User: An arginine stands out on this target, an Hpt domain-containing protein from Desulfovibrio, amid a patch of nonpolar side chains. How does this 89-residue minibinder meet it?

Target: MSAAVRVDPSLAGILPRYLEICRAESAALLEAALNRDLESTRLLGHRLKGSGASYGLAEISRLGGEAEAASLAGDRARVLALSGELARYLENLDVICGEDACKS

Starting binder: MSEKEKAELEEVDEIMEELKKIKERGLKSPKIYEELRYLLQKILVGFAKILKLKRRGGKKSEIEKYERRIEKYKKEYEELAEEFKEVNQ

Backbone model:
Amino acid sequence: MSAAVRVDPSLAGILPRYLEICRAESAALLEAALNRDLESTRLLGHRLKGSGASYGLAEISRLGGEAEAASLAGDRARVLALSGELARYLENLDVICGEDACKS
Amino acid sequence: MSEKEKAELEEVDEIMEELKKIKERGLKSPKIYEELRYLLQKILVGFAKILKLKRRGGKKSEIEKYERRIEKYKKEYEELAEEFKEVNQ
């Protein structure tokens, strides 16, 4: 299921770079959780929480914040689940940058 | 997008390509790679704030604040990337 989200049109040119970083962060979150490194998962979650709002991608911020909280609670299983949810969100994300889709 | 913004985007793309090469080479110090990626993330956040402020007619002083932050992060990136080359030869 794709998730359509609207972001500020000024971000259209830079958004793919941010999403590539998010995919790298998602992979890092999974790897750290598999290695039982919850200090790293806490930090990664915190970073995702902070950056997602700047791009208008509230779901990334939500998942990041929940991963940070789960890490602080020692809940590795929850962090693993959240990393999978983040990966699926990024895979299915359909971003709309205003009405510029027809402006080619 | 202005010519200045296109030039900034090209610089970001160069950093992203460098990070890909760093990761491909195999990492003796994965923490340094993670810090380099975080600096790029902070640069991208700064650009998002600048682009939105420019579109909305925001204060020039706020735009300049984020421009200074981006320059600081670029400098930190360059210094850490040089350190990485010496460690990870």

Advisor: That is target R17, which pairs with binder D13 and lies against binder L9, V12, M16 and L44. The binder's second helix supplies most of the interface, covering target L11, I14, I21 and Y55. All structures and binding outcomes here are computed, and none comes from an experiment. Each variant is compared with the incumbent, the best design so far.

User: Binder M16, in the first helix, rests against target R17 and E20. What does M16Q do?

Advisor: Predicted affinity is far lower, so methionine stays. The glutamine hydrogen-bonds to the backbone of target R17, but binder L44 and F47 lose touch with target I14. A polar amide probably covers the carbon stems of R17 and E20 poorly.

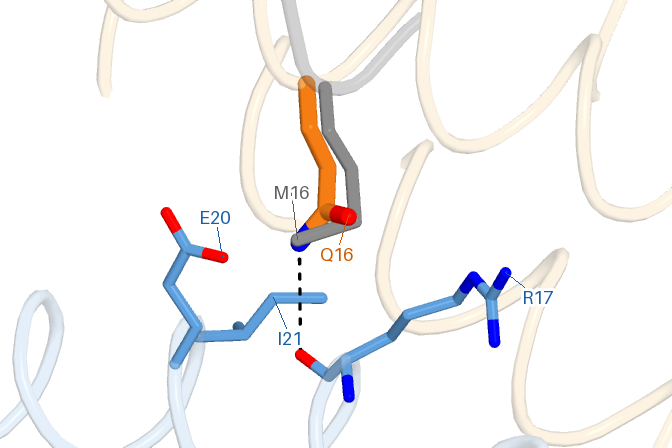
M16Q beside target R17, E20 and I21, with the old side chain gray, the new one orange and target residues blue. Each close-up shows one of several predicted models, with close polar atoms joined by dashes; only those that persist from model to model count as bonds in the text.

User: Binder G46, in the second helix, has no stable contact with the target. What about G46V?

Advisor: The calculation favors it, and it becomes the incumbent. Valine makes no lasting contact either, and binder L9 and L44 leave target I14, so the contacts don't explain the gain. Replacing a flexible glycine may steady the helix.

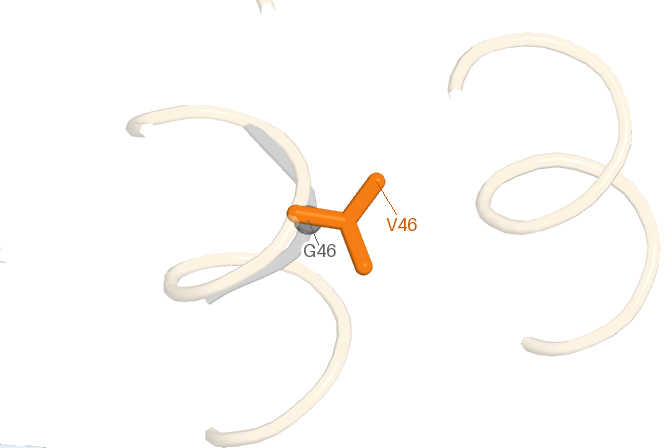
G46V, with no target residue near enough to draw.

User: Nearby, binder A48 touches target Y55. How does A48Y fare?

Advisor: It is expected to be a weaker binder and is dropped. Tyrosine reaches target L11 and I14 as well as Y55, but binder K52 and R56 lose target D8. The ring may be too bulky for the end of the helix to settle.

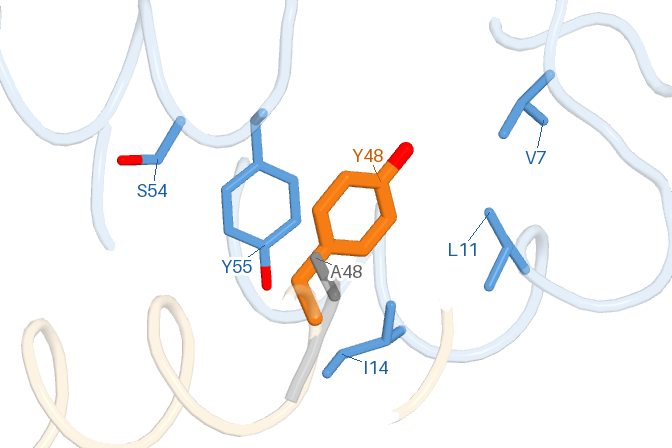
A48Y among target V7, L11, I14, S54 and Y55.

User: What if M16G removes the side chain lying over target R17 and E20?

Advisor: Predicted affinity is lower, and the incumbent stands. Glycine has no stable target contact, which suggests that the methionine's packing is useful. The penalty is milder than with glutamine, so a polar group may cost more here than a gap.

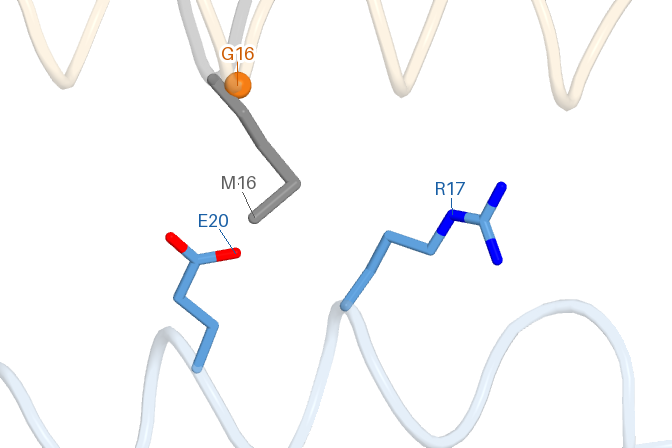
M16G with target R17 and E20.

User: Binder K20, a turn further along, forms a salt bridge with target E20. And K20L?

Advisor: The calculation sees little difference, so lysine remains. Leucine loses the bridge and finds nothing in its place. That charge pair seems to contribute little, as is common where water competes for the charges.

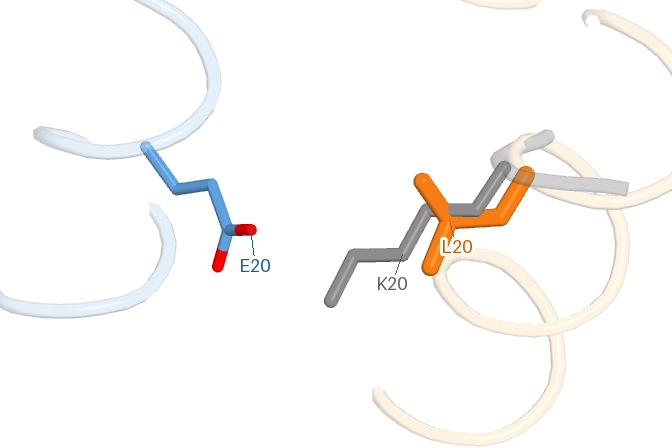
K20L opposite target E20.

User: In the second helix, binder R37 leans on target I21 and pairs with E25. What happens with R37A?

Advisor: The swap is disfavored by the calculation and left behind. Alanine only grazes I21, and the bridge to E25 is gone, although binder Q41 now hydrogen-bonds there. Either the arginine's reach or its charge could be what is missed.

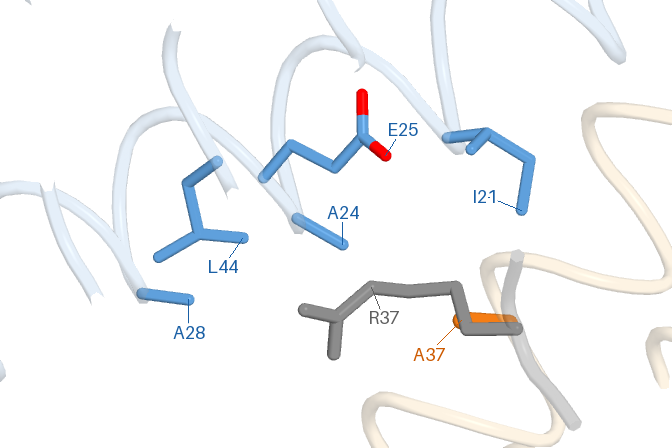
R37A near target I21, A24, E25, A28 and L44.

User: Binder V12, in the first helix, now just brushes target R17. Does V12Q matter?

Advisor: It is expected to be a much weaker binder, so valine is kept. The complex cannot be modelled reliably, leaving no contacts to interpret. Perhaps valine supports the nonpolar packing between the binder's helices.

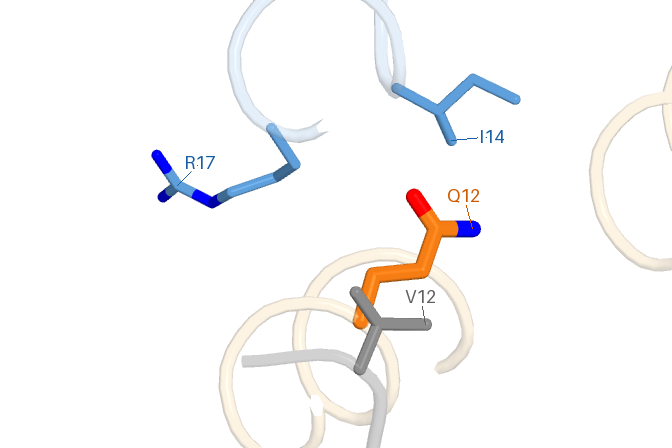
V12Q with target I14 and R17.

User: Binder L51, late in the second helix, sits against target L11 and I14. What about L51M?

Advisor: Predicted affinity falls, and leucine stays. Methionine lies against target S10 instead of those nonpolar residues. The branched leucine probably fits their surface better.

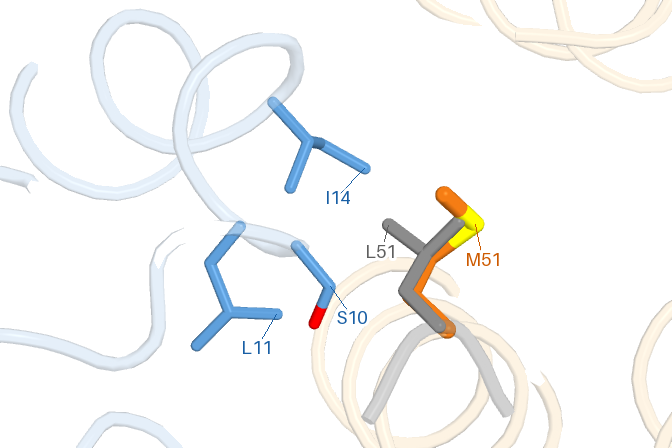
L51M beside target S10, L11 and I14.

User: On the same helix, binder K49 hardly reaches target S54. What does K49Q bring?

Advisor: This variant is expected to be a stronger binder, and K49Q joins G46V in the incumbent. The glutamine hydrogen-bonds to S54, and binder Q41 gains a hydrogen bond to target E25. A neutral amide plausibly suits the serine hydroxyl better than a long, charged lysine does.

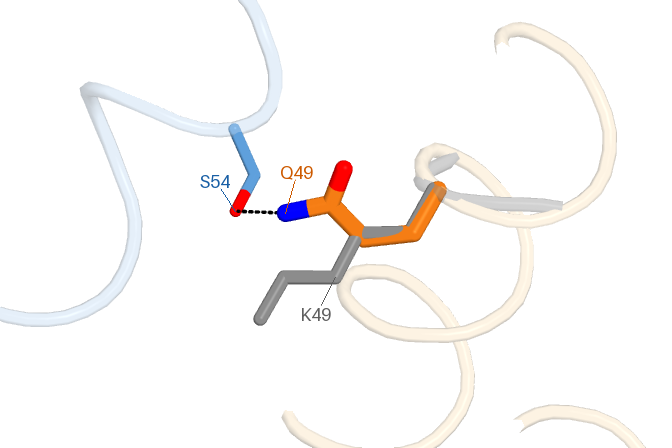
K49Q next to target S54.

User: Binder M16 still covers target R17 and E20. How does M16E compare?

Advisor: The calculation strongly disfavors it, and it is discarded. Glutamate makes only glancing contact with both residues. Repulsion from E20 may offset any attraction to R17, but the glutamine result suggests that polarity itself is unwelcome here.

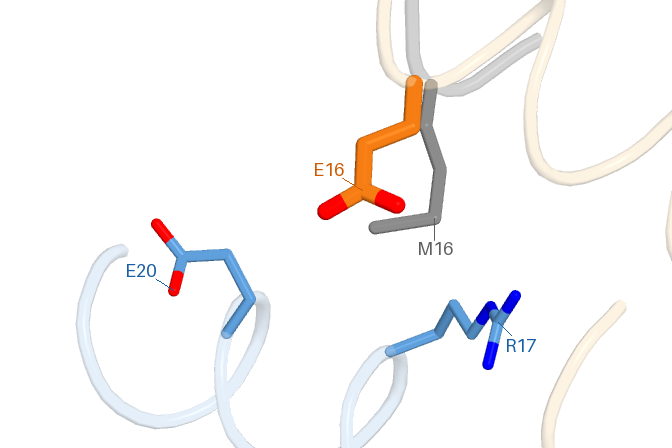
M16E facing target R17 and E20.

User: Binder Q41, midway along the second helix, touches target I21 and S51 and hydrogen-bonds to E25. And Q41M?

Advisor: Predicted affinity is about the same, so glutamine carries on. Methionine rests against the same residues without the hydrogen bond. Filling this space may matter more than bonding across it.

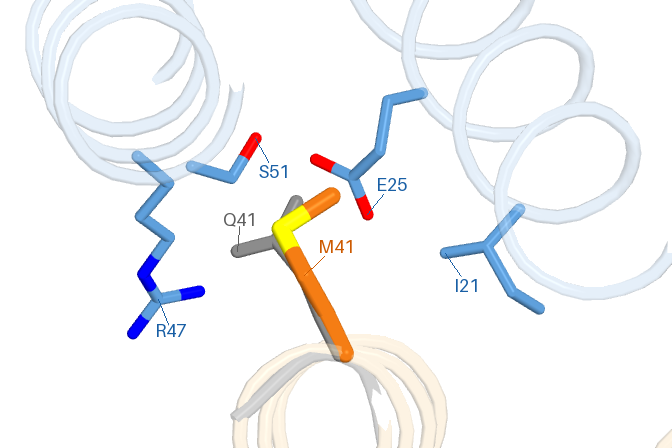
Q41M among target I21, E25, R47 and S51.

User: Its neighbor, binder L40, also contacts target I21. What follows from L40K?

Advisor: Predicted affinity drops steeply, and the swap is set aside. No dependable binding arrangement emerges, so the cause is uncertain. Burying a charge against isoleucine would probably be costly.

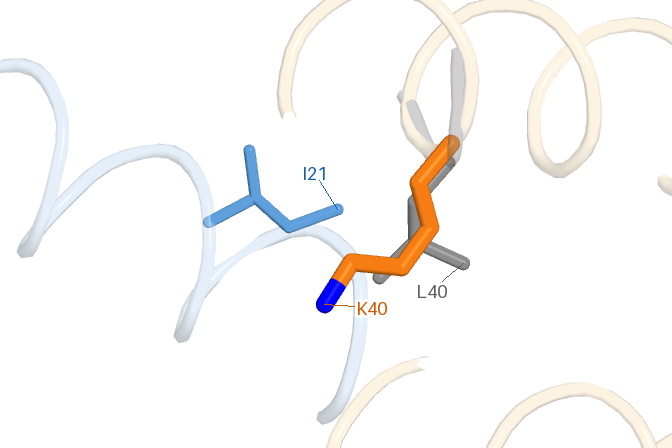
L40K with target I21.

User: With K49Q in place, binder L51 still meets target L11 and I14. How does L51M do in this setting?

Advisor: It is again disfavored by the calculation and not kept. Methionine shifts to target S10 as before, and some distant contacts lapse, including that of binder E35 with target R47. The repeat supports the idea that leucine's shape matters.

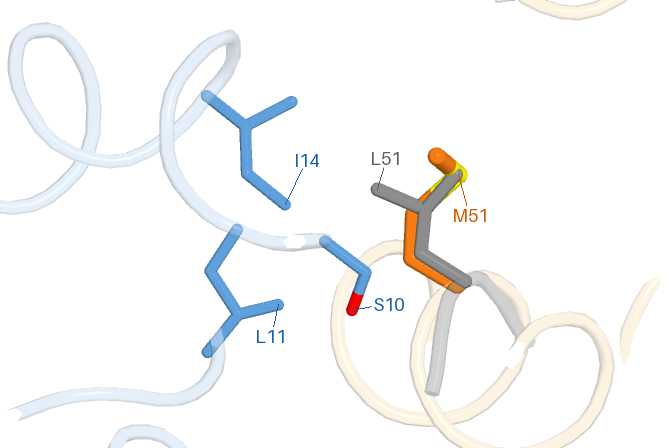
L51M with target S10, L11 and I14.

User: Binder L9, in the first helix, lies along target R17. What about L9A?

Advisor: A weaker binder is expected, so leucine remains. Alanine scarcely reaches R17, and is likely too short to cover the arginine's stem.

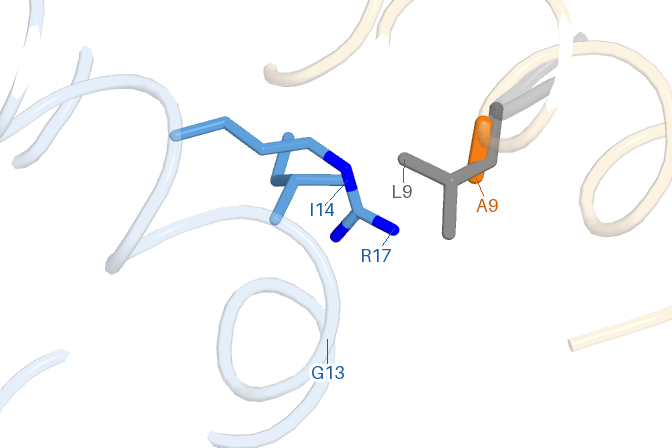
L9A near target G13, I14 and R17.

User: Binder Y38, in the second helix, rests on target R47. What does Y38D do?

Advisor: Predicted affinity is lower, and the incumbent holds. Aspartate keeps the contact and forms a salt bridge with R47, but binder E35 loses its own bridge to that arginine. The swap appears to trade one charge pair for another while giving up the ring.

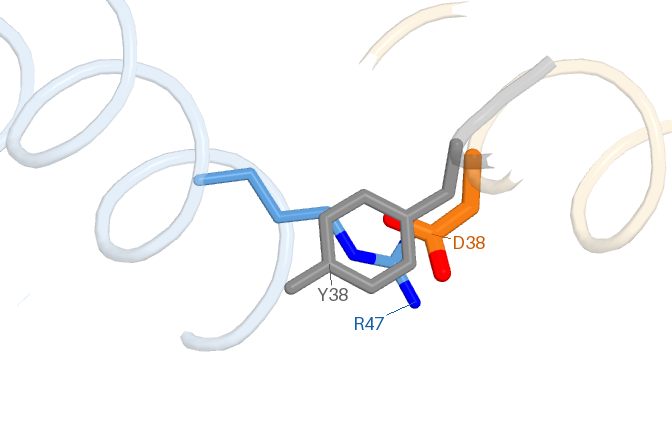
Y38D beside target R47.

User: And if Y38M replaces that same ring on target R47?

Advisor: The calculation disfavors this too, so tyrosine stays. Methionine still touches R47, but the bridge from binder E35 is lost again, and binder R37 brings a like charge close to R47. Together, these variants suggest that a flat aromatic face suits this arginine and may help position it.

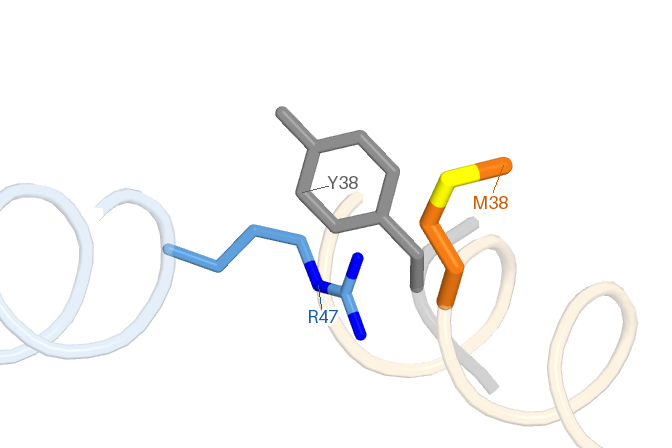
Y38M beside target R47.

User: Binder F47, further along that helix, presses on target I14. How does F47Y fare?

Advisor: It is expected to be a far weaker binder and is not adopted. Tyrosine still meets I14, while binder M1 loses target G13 and binder R56 loses target D8. Those shifts hardly explain so large a drop. The added hydroxyl may be buried without a partner.

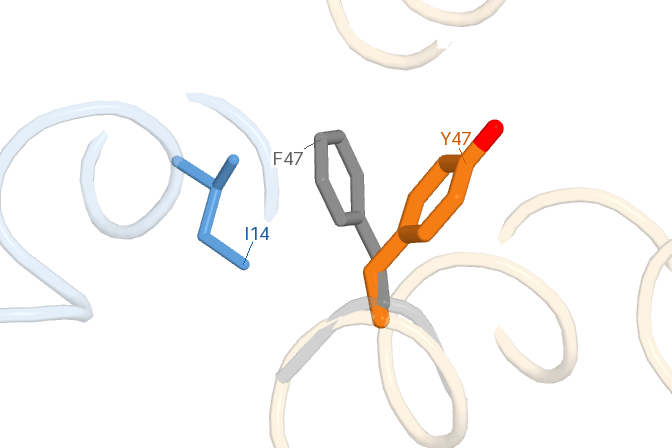
F47Y against target I14.

User: Which design comes out best overall?

Advisor: The one carrying G46V/K49Q, which has higher predicted affinity than the start and a confidently modelled interface.

Final binder: MSEKEKAELEEVDEIMEELKKIKERGLKSPKIYEELRYLLQKILVVFAQILKLKRRGGKKSEIEKYERRIEKYKKEYEELAEEFKEVNQ

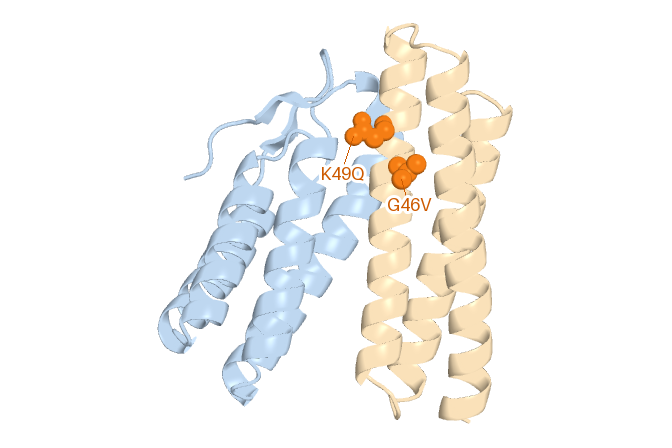
The final complex, with the target pale blue, the binder pale orange and the G46V/K49Q side chains as orange spheres.

User: So what does this target want from a binder?

Advisor: The predictions favor closely fitted nonpolar side chains: binder L40 on target I21, binder F47 on target I14, and binder L51 on target L11 and I14, with a small alanine at binder position 48. They also favor covering the target's arginines. Binder L9 and M16 lie over target R17, and the ring of binder Y38 over target R47, alongside salt bridges from binder D13 and E35 that no swap tests directly.

Elsewhere on the binder, the calculation prefers arginine at 37, a hydrogen-bonding glutamine at 49, and valine at 12 and 46, perhaps for the sake of the fold. It tolerates leucine at 20 and methionine at 41. The changes it argues against are polar or charged side chains at 12, 16 and 40, a hydroxyl at 47, a bulky ring at 48, methionine at 51, removal of the ring at 38, and truncation at 9, 16 or 37.